# Nanobody mutations against a DUF6455 domain-containing protein from Shimia

Target sequence: MPDIAKMKRHASLVDTAAARLGIDLEEQALSGALRFDEISDAVLKCMSCTNPDDCAHWLSRNEPVAESPPVYCRNKSLMRRLKEVPA

Starting nanobody, numbered sequentially like the target: QVQLQESGGGLVQAGGSLRLSCAASGSSFYIYAAGWYRQAPGKLRELVAAILVYDNTFYADSVKGRFTISRDNAKNTVYLQMNSLKAEDTAVYYCNASILIDDGTRSYWGQGTQVTVSS

Predicted structure:
Amino acid sequence: MPDIAKMKRHASLVDTAAARLGIDLEEQALSGALRFDEISDAVLKCMSCTNPDDCAHWLSRNEPVAESPPVYCRNKSLMRRLKEVPA
Amino acid sequence: QVQLQESGGGLVQAGGSLRLSCAASGSSFYIYAAGWYRQAPGKLRELVAAILVYDNTFYADSVKGRFTISRDNAKNTVYLQMNSLKAEDTAVYYCNASILIDDGTRSYWGQGTQVTVSS
């Protein structure tokens, strides 16, 4: 059974990682570029990540918008897709 | 298998309120995220409200300030409180829920409930 605290942590990691890449997941879902259920899938994929502490450290740095997520990110394909979606 | 049942739709006068419910039934599970979509005749289905596992909520601009999504995981139910209803809110409303069950995640849709707002 999933840990609720772990779910909350990984939902935050996904949202923050998307934002670091210049992606607003809420806007993407509202515009139709992303289905709502893809957000839930992304959270669960992130929960299977073996490097959440490294991801959190990457996100804690105050850096400009990044070009890509860490190579271990389970959601890198989704992020790449959303980063390249035309308006 | 999991089934989502929507209820609370109907005919209401402009300015009125409705509360939609989306109750999940089936095996042991947890609703970790949910959204309400609507589809008016001749239009594409659109997301109007969502609630994430972190209790973060967001809304389409057209309903912001009037609609409120909430979740009660003890009851396996998602709600949409719709206030200050307008004629343009007339649509079939669909619940979509992301549910964690024994062998992973699945996304489910309700059958839809009609909301009709008369002027």

All structures and binding effects described here are computed predictions, not measurements.

## Step 1: Y54->W + S107->G

Nanobody Y54, in CDR2, rests against target K8 and A11, while S107, in CDR3, grazes target D37. What does Y54->W + S107->G do?

Prediction: Binding is about unchanged, and the starting design remains the incumbent. W54 additionally reaches target V43, but G107 has no steady contact and nanobody T105 leaves target L44. Gains and losses may cancel.

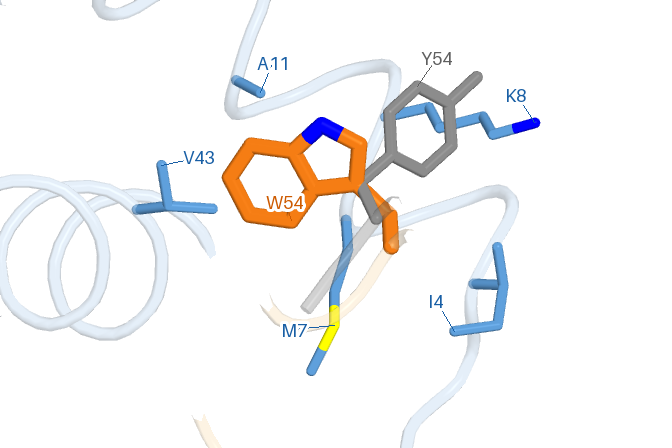
Y54->W near target K8, A11 and V43, with the old side chain gray, the new one orange and target residues blue. In every panel, a dashed line is a polar contact in that particular model; the text goes by what most predictions agree on, which may be fewer bonds.

## Step 2: Y59->G

In CDR2, Y59 only brushes target L30. Does Y59->G matter?

Prediction: The variant ties with the incumbent, which stays. G59 still brushes L30, and nanobody Y54 picks up target M7. The ring at 59 apparently contributes little.

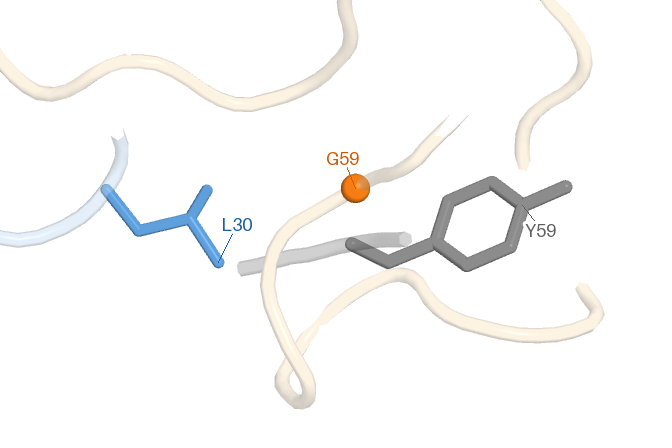
Y59->G beside target L30.

## Step 3: V53->I + S107->G

V53, in CDR2, leans on target M7, and S107 skims target D37. How does V53->I + S107->G fare?

Prediction: It comes out behind and is dropped. I53 adds target V43, but nanobody N56 loses its hydrogen bond to target E26, and T105 loses target L44. Since S107->G was tolerated in step 1, suspicion falls on the bulkier isoleucine.

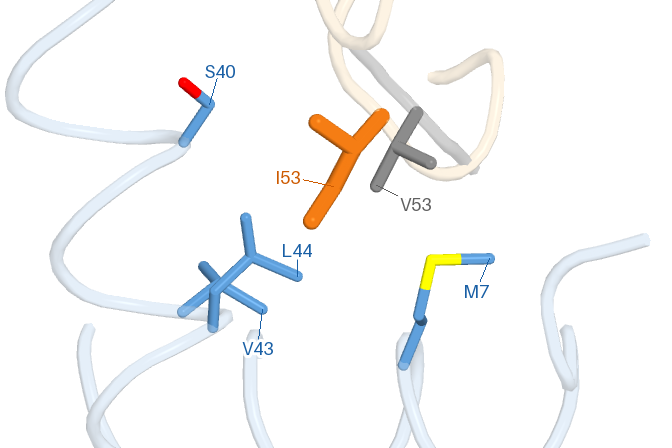
V53->I near target M7 and V43.

## Step 4: Y32->L + A33->D

In CDR1, Y32 lies against target M7 and L44, and A33 against target F36. What follows from Y32->L + A33->D?

Prediction: The pair is predicted to improve binding and becomes the incumbent. L32 touches M7 and target S40. D33 keeps F36 and hydrogen-bonds to S40, which alanine's side chain cannot do, while nanobody S98 also gains F36. The new bond plausibly helps, though the two mutations share the credit.

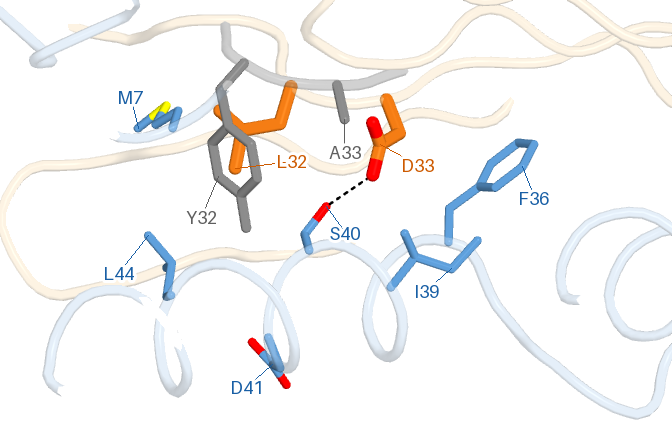
Y32->L + A33->D near target M7, F36 and S40.

## Step 5: L32->F + N96->Q

L32 now contacts target M7 and S40, while N96, in CDR3, hardly meets target F36. What happens with L32->F + N96->Q?

Prediction: The variant is expected to bind more weakly and is set aside. F32 adds target L44 and Q96 settles against F36, but nanobody S98 loses F36. The larger side chains may displace useful packing.

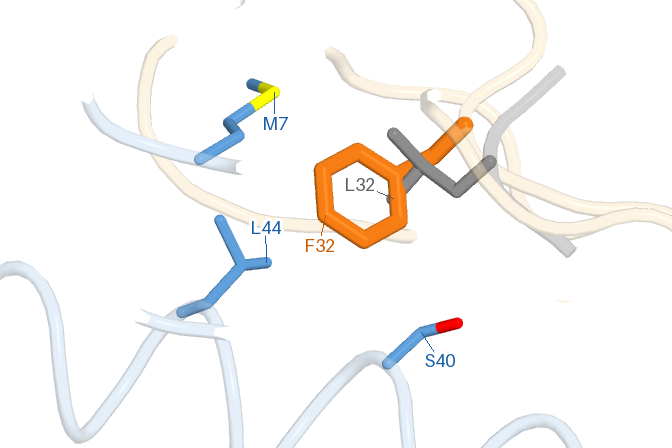
L32->F near target M7, S40 and L44.

## Step 6: G35->M

G35, in CDR1, makes only glancing contact with target F36. What is the effect of G35->M?

Prediction: It is predicted to destabilize the complex severely, so the incumbent stands. M35 meets F36, as do nanobody L52 and F58. However, nanobody D33 loses F36, and framework L47 loses target A29 and L30. Glycine probably leaves room that the target's ring needs to seat properly.

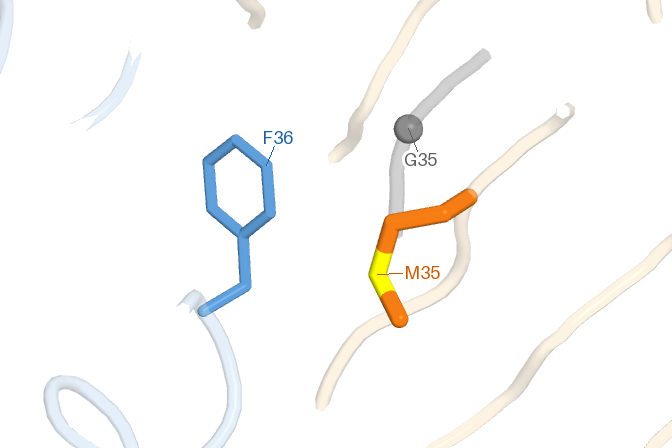
G35->M beside target F36.

## Step 7: Y54->D + D102->G

Y54 sits on target K8 and A11, whereas D102, in CDR3, has no lasting target contact. How does Y54->D + D102->G compare?

Prediction: This design comes out ahead and is carried forward. D54 retains both contacts, G102 stays clear of the target, and nanobody D33 gains a hydrogen bond to the backbone of target S40. Aspartate may suit the positive K8, although no salt bridge appears. Glycine could instead help by relaxing CDR3.

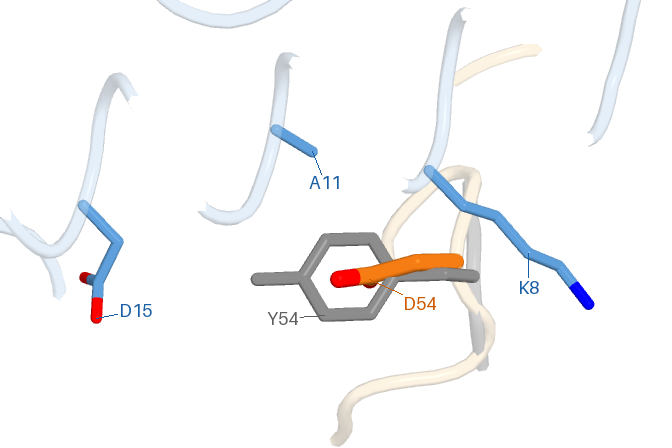
Y54->D near target K8, A11 and D15.

## Step 8: F58->M + T105->V

F58, in CDR2, covers target E26, A29 and L30, and T105, in CDR3, touches target L44. What does F58->M + T105->V change?

Prediction: Binding holds roughly level, and the incumbent is kept. M58 gives up L30, while V105 spreads across target D37, S40 and L44. Better packing at 105 may offset a small loss at 58.

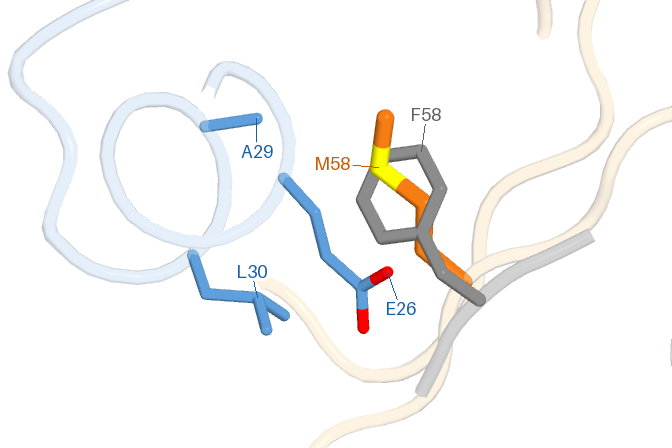
F58->M near target E26, A29 and L30.

## Step 9: A50->L + F58->L

A50, in CDR2, abuts target F36, and F58 spans target E26, A29 and L30. Where does A50->L + F58->L land?

Prediction: It falls far behind and is discarded. L50 still touches F36, but L58 keeps only E26. Lost hydrophobic coverage at 58, crowding at 50, or both could be responsible.

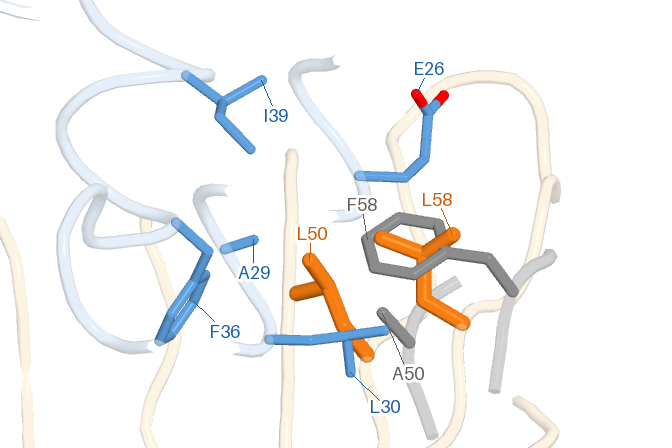
A50->L + F58->L near target E26, A29, L30 and F36.

## Step 10: V53->Y + N56->K

Within CDR2, V53 contacts target M7 and N56 hydrogen-bonds to target E26. What comes of V53->Y + N56->K?

Prediction: The variant is predicted to bind much worse and is not kept. Y53 adds target K8 and A11, with a hydrogen bond to the K8 backbone, and K56 forms salt bridges with target D15 and E26. Nanobody L47 loses target F36, but the contacts alone hardly explain so large a setback.

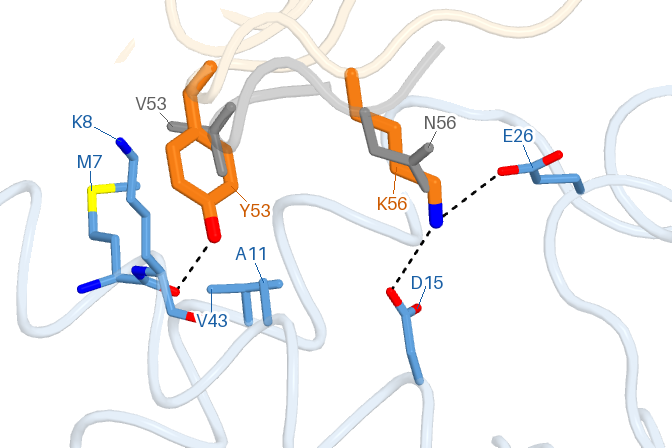
V53->Y + N56->K near target M7, K8, D15 and E26.

## Step 11: Y30->R

Y30, in CDR1, lies on target P2 and I4. How does the complex respond to Y30->R?

Prediction: The mutation is predicted to impair binding, so tyrosine stays. R30 touches target M1 and I4 and hydrogen-bonds to the P2 backbone. A flexible, charged side chain probably covers this nonpolar patch less well than a ring.

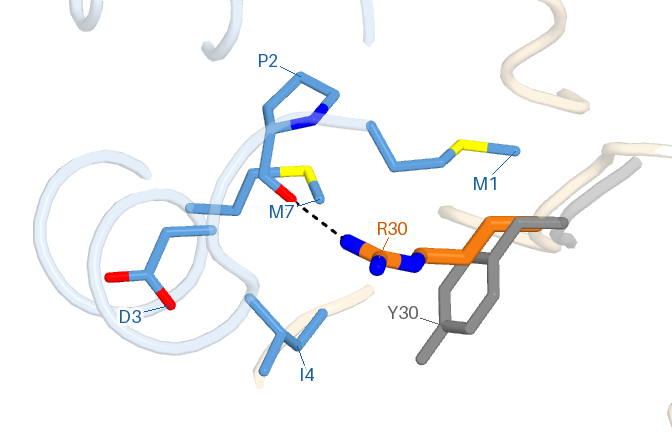
Y30->R near target M1, P2 and I4.

## Step 12: T105->I

T105 rests on target L44. What does T105->I do on its own?

Prediction: The design is predicted to bind more tightly and takes over as incumbent. I105 lies along target D37, S40, D41 and L44, where its larger nonpolar side chain likely buries more helix surface. Nearby, nanobody S98 replaces S107 against D37. Nanobody F58 trades target L30 for L25, and the Y59 backbone hydrogen-bonds to target E26.

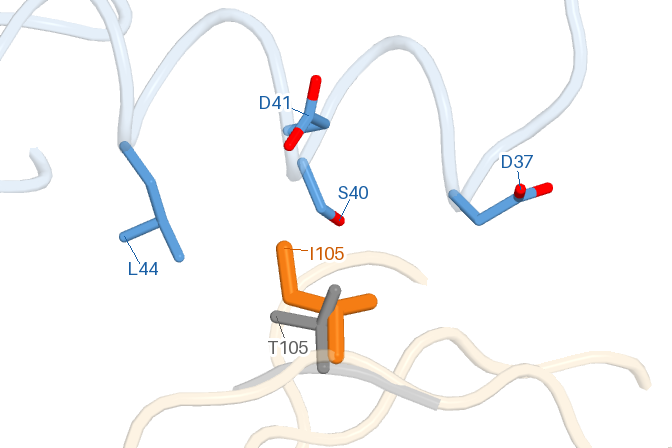
T105->I along target D37, S40, D41 and L44.

## Step 13: L32->S + F58->T

L32 meets target M7 and S40, and F58 now covers target L25, E26 and A29. What is the result of L32->S + F58->T?

Prediction: The pair is predicted to weaken binding sharply and is rejected. S32 scarcely reaches its partners, and T58 retains only E26. Nanobody Y59 loses its bond to E26, though N56 gains one, and S98 leaves target F36 and D37. Both small polar replacements probably leave nonpolar surface uncovered.

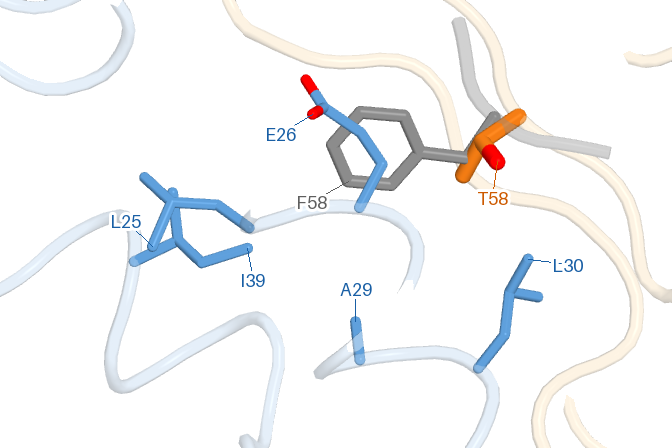
F58->T near target L25, E26 and A29.

## Step 14: D55->I + I105->D

D55, in CDR2, is at the fringe of target K8, while I105 contacts target D37, S40, D41 and L44. How does D55->I + I105->D perform?

Prediction: It trails the incumbent by far and is abandoned. The variant cannot be placed reliably on the target, so its contacts are unknown. Repulsion between D105 and the acidic D37 and D41 is a plausible cause.

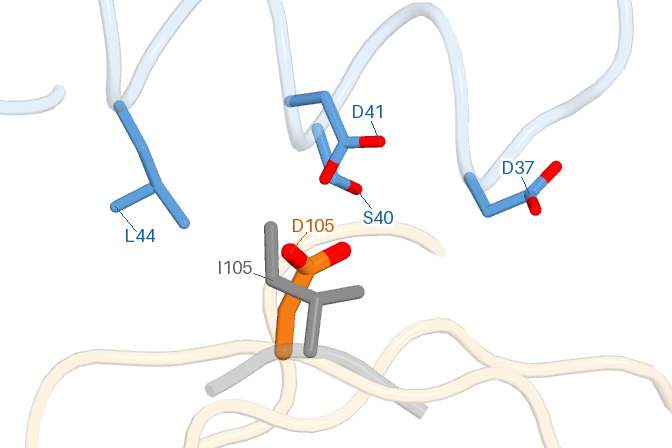
I105->D with target D37, S40, D41 and L44.

## Step 15: D33->L + D54->M

D33 touches target F36 and hydrogen-bonds to the side chain and backbone of target S40; D54 contacts target K8 and A11. What does D33->L + D54->M bring?

Prediction: It is predicted to destabilize the complex, leaving the incumbent in place. L33 touches F36, S40 and target I39, and M54 adds target S12. Framework Y37 loses F36, and nanobody V53 slips off target M7. The extra packing likely cannot repay the lost hydrogen bonds, though either mutation may contribute.

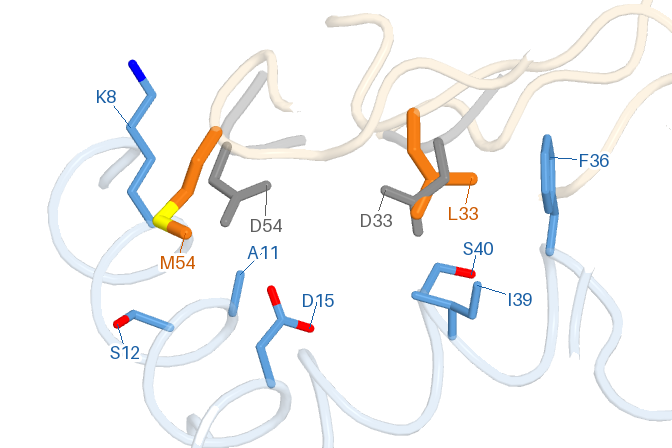
D33->L + D54->M near target K8, A11, F36 and S40.

## Step 16: F58->T

F58 lies across target L25, E26 and A29. What does F58->T do alone?

Prediction: Modelled binding is much weaker, and phenylalanine is retained. T58 holds only E26, and the nanobody Y59 backbone loses its bond to that residue. Threonine seems too short to span the patch, and this mutation could by itself account for step 13.

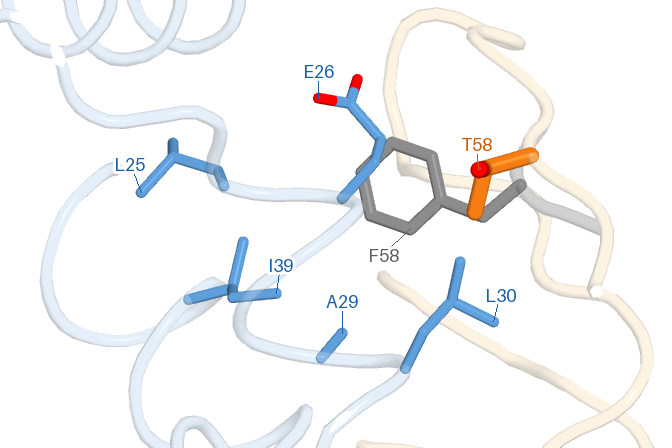
F58->T beside target L25, E26 and A29.

## Step 17: L52->N + I105->D

L52, in CDR2, contacts target I39, and I105 runs along target D37, S40, D41 and L44. How does L52->N + I105->D turn out?

Prediction: It comes out far behind, with no trustworthy binding pose, and the incumbent remains. The resemblance to step 14 implicates D105, but that mutation never appears alone, and a polar residue facing I39 could also hurt.

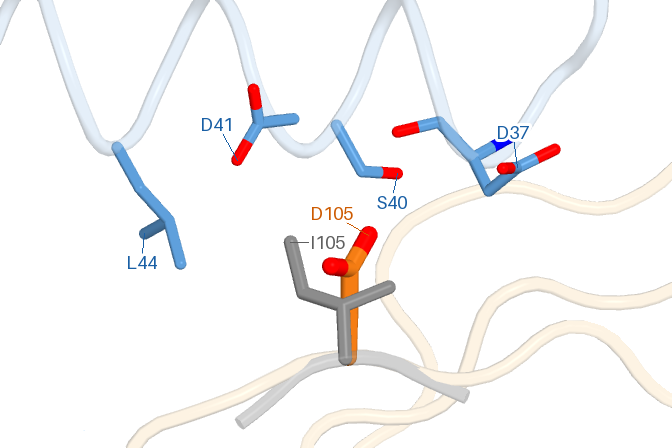
I105->D overlaid on the earlier pose, with target D37, S40, D41 and L44.

## The final design

The best design, from step 12, carries Y32->L + A33->D + Y54->D + D102->G + T105->I. It is predicted to bind far better than the start, with moderate confidence in its interface.

Final sequence: QVQLQESGGGLVQAGGSLRLSCAASGSSFYILDAGWYRQAPGKLRELVAAILVDDNTFYADSVKGRFTISRDNAKNTVYLQMNSLKAEDTAVYYCNASILIGDGIRSYWGQGTQVTVSS

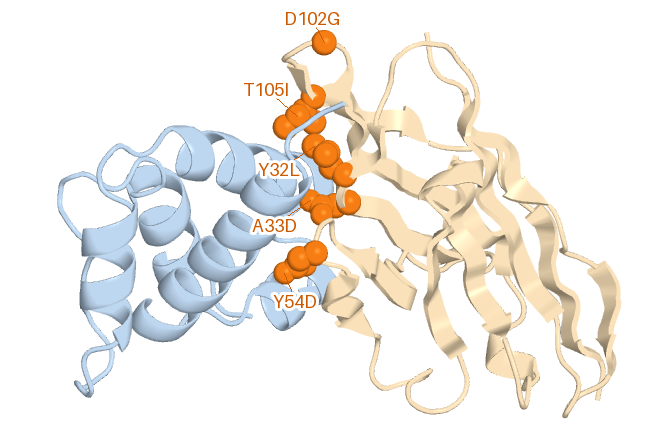
The final complex, with the target pale blue, the nanobody pale orange and mutated side chains as orange spheres.

## What does this target want from a binder?

The predictions favor a snug seat for target F36, formed by nanobody D33, Y37, L47, A50, N96 and S98, with glycine left at 35. They favor aspartate at 33 for hydrogen bonding to target S40, and isoleucine at 105 along the helix from target D37 to L44.

Aromatic residues suit position 30, over target P2 and I4, and position 58, over target L25, E26 and A29, although methionine may be tolerated at 58. Nanobody L32 and V53 against target M7, and D54 near target K8, are also favored, on evidence from paired mutations.

The predictions argue against methionine at 35, threonine at 58 and arginine at 30, and less directly against extra bulk at 50 or 53 and negative charge at 105. Added contacts, even salt bridges, often bring no predicted gain when existing packing is disturbed.